Mutations in a nanobody against a leucine-rich repeat protein

An arginine in a loop of the target, a leucine-rich repeat protein from Symmachiella macrocystis, meets an aspartate from either of two positions in the starting nanobody's CDR1. All structures here are computed models, and every binding outcome is a prediction drawn from them.

Target: MDHDFQRVVSIEGSANHLRPAANHLRWLRNVEYVLLREATDEDLAYIGQFTELKILDLRYCEKITDTGLQHLLSLTKVEDLDLSETAVTFDGVRQLYVLHNLQRLDLGGLELNEAQRDELQQALPGCEVTRY

Starting nanobody: QVQLQESGGGLVQAGGSLRLSCAVSGSSFFILDRDWYRQAPGKQRELVASLTSGGYAIYADSVKGRFTITRDNAKNTVYLQMNSLKPEDTAVYYCHALLYLRGSYRPYGRYWGQGTQVTVSS

Numbering is sequential along each chain, not by an antibody scheme. The arginine is target Arg59, paired with binder Asp33 and Asp35. CDR2 hydrogen-bonds to target Glu12, while CDR3 reaches target Glu32, Lys54, Ile55 and Asp80. All mutations are in the binder, and each mutant is compared with the baseline, the best design so far.

Mutant 1. Alanine 57 to leucine (CDR2) and glycine 109 to glutamine (CDR3) raise computed binding. Neither position steadily touches the target, before or after. Binder Ile58 shifts from target Arg37 to Arg59, but the contacts do not explain the gain. Both mutations enter the baseline.

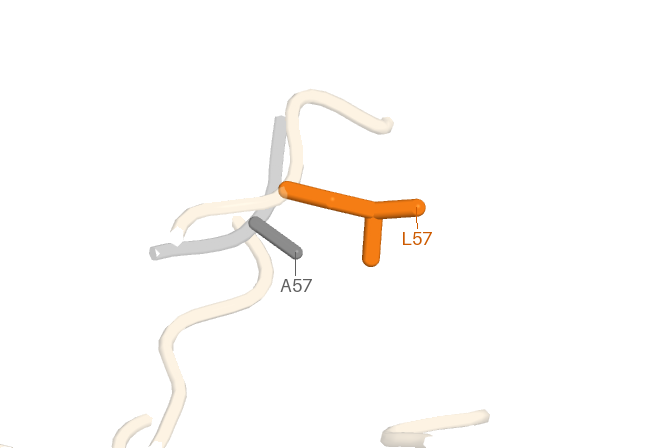
Alanine 57 to leucine, with no target residue near enough to draw; close-ups show the old side chain in gray, the new in orange and target residues in blue. Only one of the repeated predictions is pictured each time, with dashes for its possible hydrogen bonds; a bond that most other predictions lack is treated as absent in the text.

Mutant 2. With aspartate 35 to tyrosine (CDR1) and tyrosine 56 to glutamine (CDR2), predicted binding is far weaker. The aspartate formed a salt bridge with target Arg59, and the tyrosine lay against target Arg37. The mutant cannot be placed reliably; losing the charge pair is a plausible but unisolated cause.

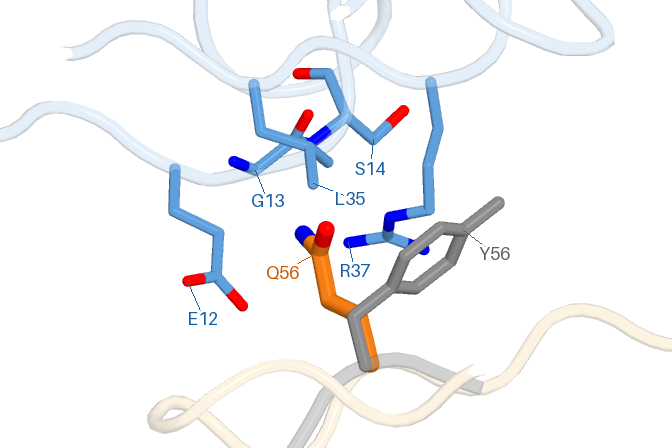
Tyrosine 56 to glutamine, overlaid on the earlier pose, near target Glu12, Gly13 and Arg37.

Mutant 3. Aspartate 33 to alanine (CDR1) with tyrosine 108 to glutamate (CDR3) comes out far behind in the prediction. No dependable pose emerges. Alanine cannot pair with target Arg59, and glutamate puts a negative charge where the tyrosine hydrogen-bonded to target Glu32 and rested on Lys54 and Ile55. Either could contribute.

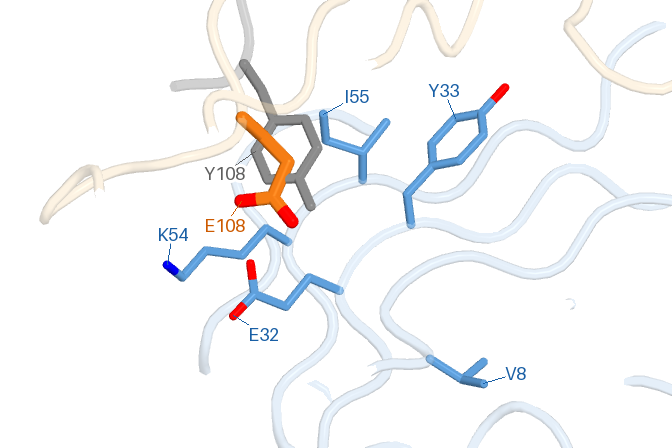
Tyrosine 108 to glutamate, with target Glu32, Lys54 and Ile55.

Mutant 4. Leucine 32 to asparagine (CDR1), serine 53 to aspartate (CDR2) and tyrosine 108 to proline are together expected to hurt badly. The leucine and serine only grazed the target, and the new pose is uncertain. Aspartate may repel target Glu12, while proline removes the aromatic ring and constrains the loop.

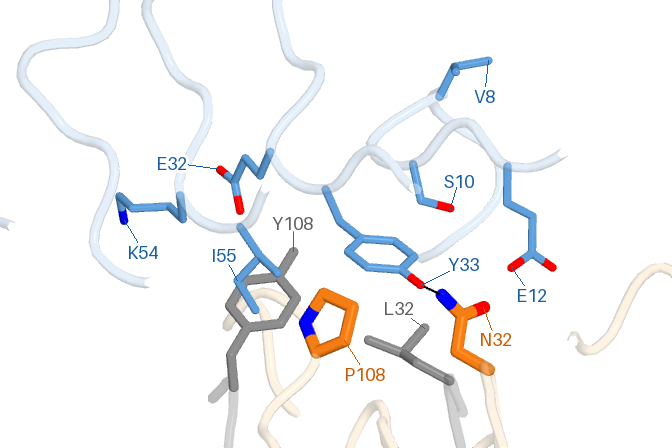
Tyrosine 108 to proline and leucine 32 to asparagine, near target Glu12, Glu32, Tyr33 and Ile55.

Mutant 5. Aspartate 33 to glutamate leaves computed binding about level. The longer acid keeps the salt bridge to target Arg59 and adds a hydrogen bond to target Tyr33, yet remains close to the like-charged target Asp57. The baseline keeps aspartate.

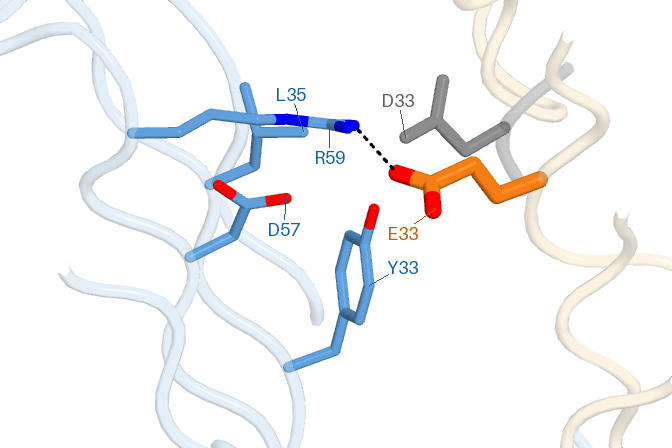
Aspartate 33 to glutamate, with target Tyr33, Asp57 and Arg59.

Mutant 6. After glycine 54 to aspartate and isoleucine 58 to lysine (both CDR2), plus tyrosine 100 to phenylalanine (CDR3), the modelled interaction gets much weaker. The aspartate pairs with target Arg37 but approaches Glu12, which loses its hydrogen bond to binder Thr52. The lysine gives up packing on target Arg59, while the phenylalanine gains contact with target His3, Asp4 and Phe5. Placing like charges near Glu12 and Arg59 may outweigh these additions.

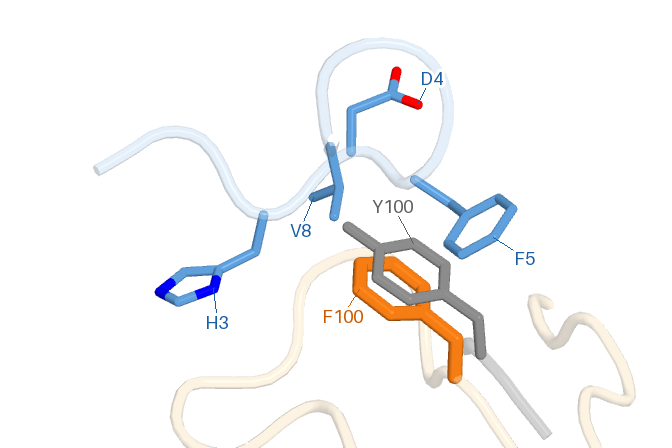
Tyrosine 100 to phenylalanine, with target His3, Asp4, Phe5 and Val8.

Mutant 7. Serine 53 to arginine sends computed binding sharply down. The serine only brushed target Glu12, whereas arginine forms a salt bridge with it and a hydrogen bond with target Tyr33. These favorable-looking contacts do not account for the loss; the long side chain may be hard to accommodate.

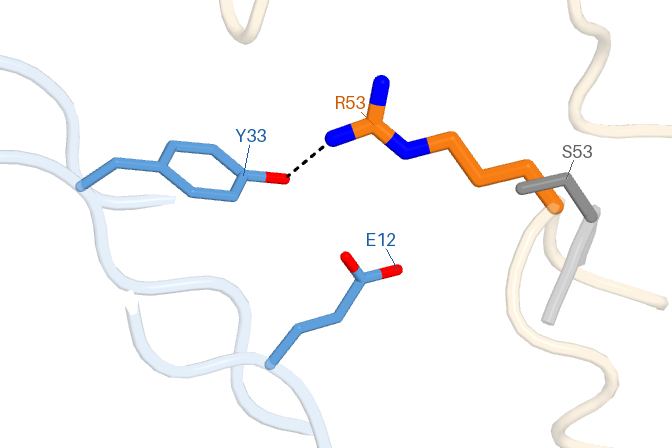
Serine 53 to arginine, with the old binder overlaid on the new pose, beside target Glu12 and Tyr33.

Mutant 8. Threonine 52 to serine (CDR2) makes predicted binding much stronger. The hydroxyl still hydrogen-bonds to target Glu12, but the packing against that residue disappears, and binder Ile58 regains target Arg37. Removing the methyl group may let CDR2 settle more comfortably. This becomes the baseline.

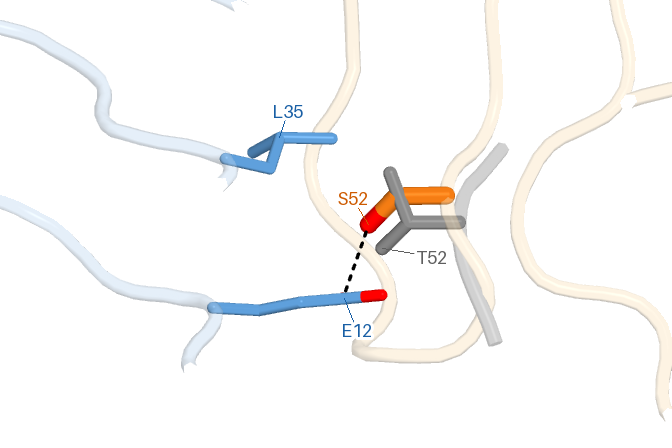
Threonine 52 to serine, with target Glu12 and Leu35.

Mutant 9. Phenylalanine 29 to isoleucine (CDR1) makes no appreciable difference to the prediction. Neither side chain holds a lasting contact with the target, and the phenylalanine stays.

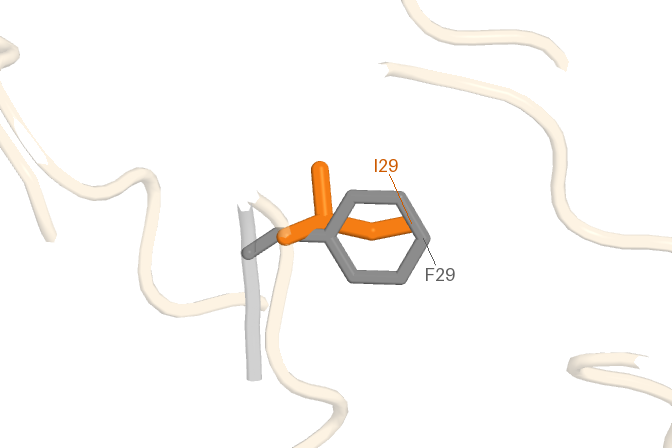
Phenylalanine 29 to isoleucine, with no target residue in drawing range.

Mutant 10. Combining tyrosine 56 to arginine, tyrosine 108 to phenylalanine and arginine 110 to glutamate (CDR3) greatly weakens the modelled interaction. The pose is unresolved, but each change has a possible cost. The new arginine would lie near target Arg37, phenylalanine lacks the hydroxyl to bond with target Glu32, and glutamate would face target Asp80, the old arginine's salt-bridge partner.

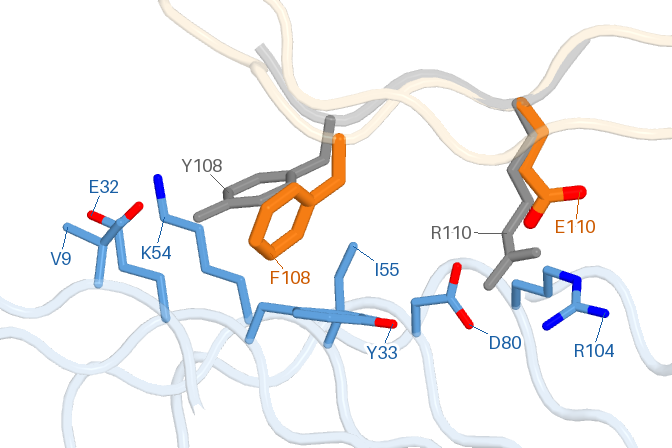
Tyrosine 108 to phenylalanine and arginine 110 to glutamate, overlaid on the earlier pose, near target Glu32, Ile55, Asp80 and Arg104.

Mutant 11. Tyrosine 56 to leucine comes out roughly even in the prediction. Leucine still covers target Glu12 and Gly13 but no longer reaches Arg37, suggesting that the ring is dispensable. The baseline is unchanged.

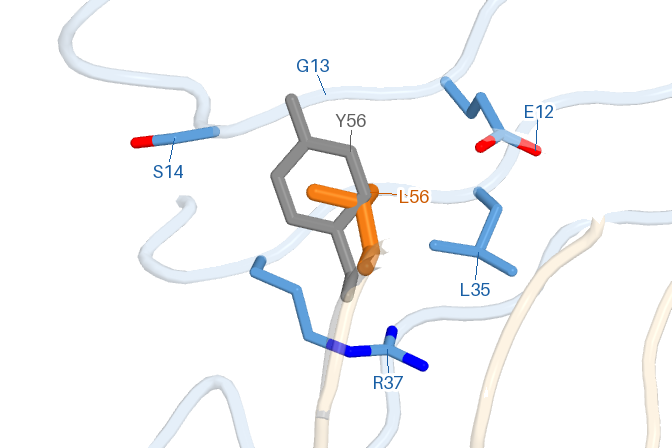
Tyrosine 56 to leucine, with target Glu12, Gly13 and Arg37.

Mutant 12. When tyrosine 56 to leucine joins arginine 106 to aspartate (CDR3) and tyrosine 108 to phenylalanine, computed binding falls steeply. No trustworthy pose is found. Since the leucine alone is tolerated, suspicion falls on CDR3, where an acid replaces an arginine that skimmed target Glu79 and Gln103, and the hydroxyl facing target Glu32 is gone.

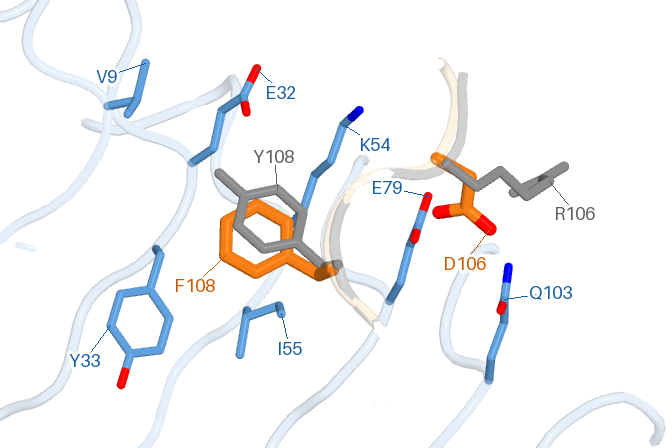
Tyrosine 108 to phenylalanine and arginine 106 to aspartate, overlaid on the earlier pose, near target Glu32, Glu79 and Gln103.

Mutant 13. Serine 52 to tryptophan and arginine 110 to tryptophan leave the design far behind in the prediction. Its placement is uncertain. Bulky rings replace the partners of target Glu12 and Asp80, so both crowding and lost polar bonds could be responsible.

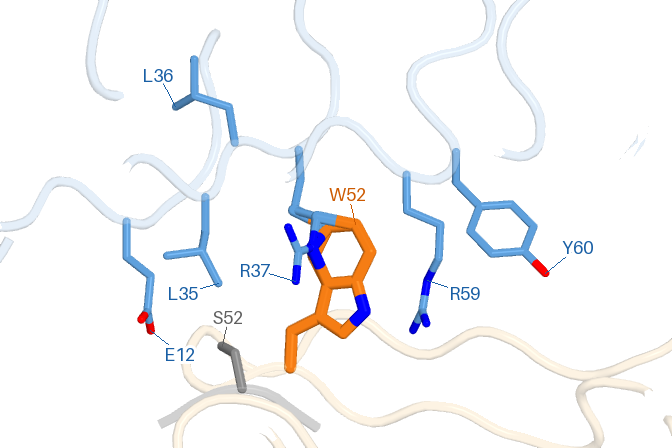
Serine 52 to tryptophan, with target Glu12, Leu35, Arg37 and Arg59.

Mutant 14. Arginine 110 to methionine is expected to hurt considerably. Methionine packs against target Asp80 and Arg104 but cannot form the salt bridge. Relief from the like charge of Arg104 and new CDR1 contacts with target Phe5 do not compensate, which suggests that pairing with Asp80 matters more.

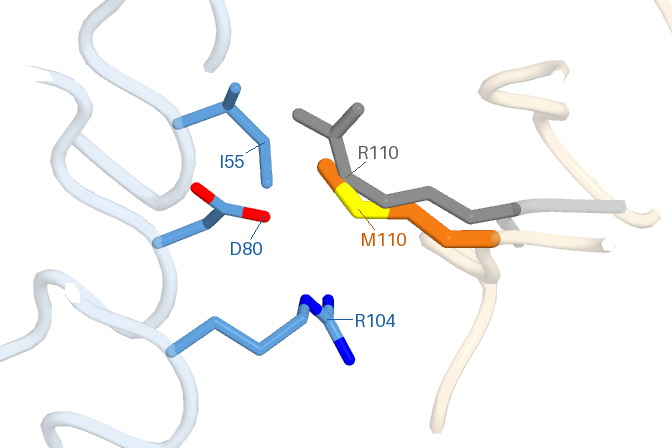
Arginine 110 to methionine, with target Ile55, Asp80 and Arg104.

Mutant 15. With serine 28 to phenylalanine, leucine 32 to tyrosine and aspartate 33 to valine, all in CDR1, the modelled interaction gets stronger. Position 28 still makes no steady contact. The tyrosine keeps the packing on target Tyr33 and adds a hydrogen bond to Ser10. Valine sheds both the salt bridge to target Arg59 and the repulsion from Asp57. Binder Phe29 and Phe30 now meet target Phe5, and binder Trp112 meets target Tyr132. No single mutation can be credited, and all three join the baseline.

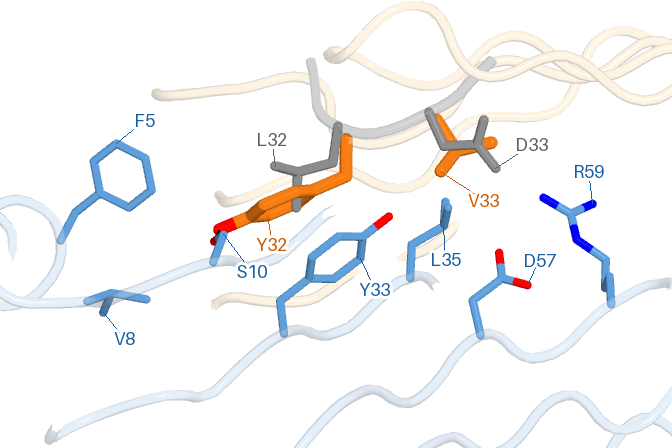
Leucine 32 to tyrosine and aspartate 33 to valine, with target Ser10, Tyr33, Asp57 and Arg59.

Mutant 16. Serine 52 to aspartate gives much weaker predicted binding. The hydrogen bond to target Glu12 gives way to neighboring negative charges, the likely cause, and binder Phe29 and Phe30 lose target Phe5. The serine is retained.

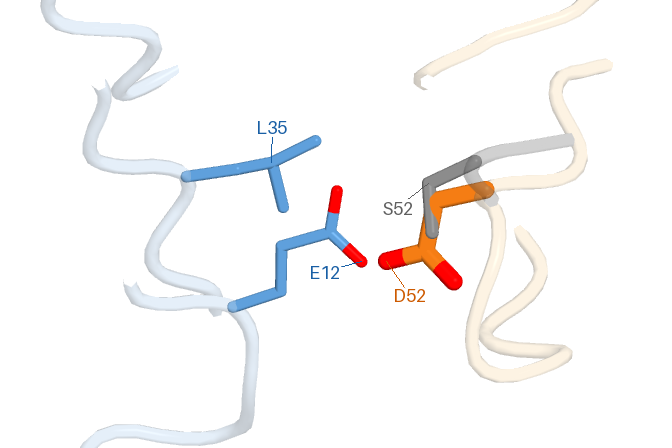
Serine 52 to aspartate, with target Glu12 and Leu35.

The best design is mutant 15, which carries Phe28, Tyr32, Val33, Ser52, Leu57 and Gln109. Its predicted binding is far stronger than the starting nanobody's, and its interface is modelled with confidence.

Final nanobody: QVQLQESGGGLVQAGGSLRLSCAVSGSFFFIYVRDWYRQAPGKQRELVASLSSGGYLIYADSVKGRFTITRDNAKNTVYLQMNSLKPEDTAVYYCHALLYLRGSYRPYQRYWGQGTQVTVSS

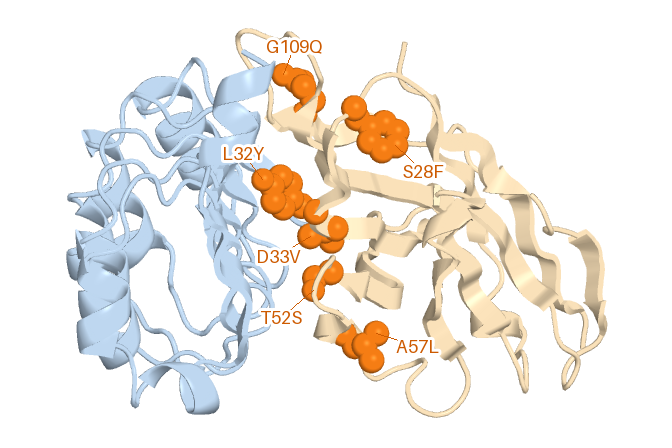
The final complex, with the target pale blue, the binder pale orange and side chains that differ from the start as orange spheres.

The predictions favor small, neutral CDR2 residues around target Glu12: serine at binder positions 52 and 53, with the Gly54 backbone also hydrogen-bonding. They favor arginine at binder position 110, opposite target Asp80. Binder Asp35, paired with target Arg59, and Tyr108, spanning target Glu32, Lys54 and Ile55, also appear worth keeping, although neither is mutated alone. Aromatic CDR1 residues cover target Phe5 and Tyr33, and binder Ile58 packs on target Arg37, Arg59 and Tyr60. Binder position 56 accepts tyrosine or leucine, and position 33 need not be acidic. The models argue against acids or bulky side chains at positions 52 and 53, against removing the charge at 110, and against assuming that an extra salt bridge will help.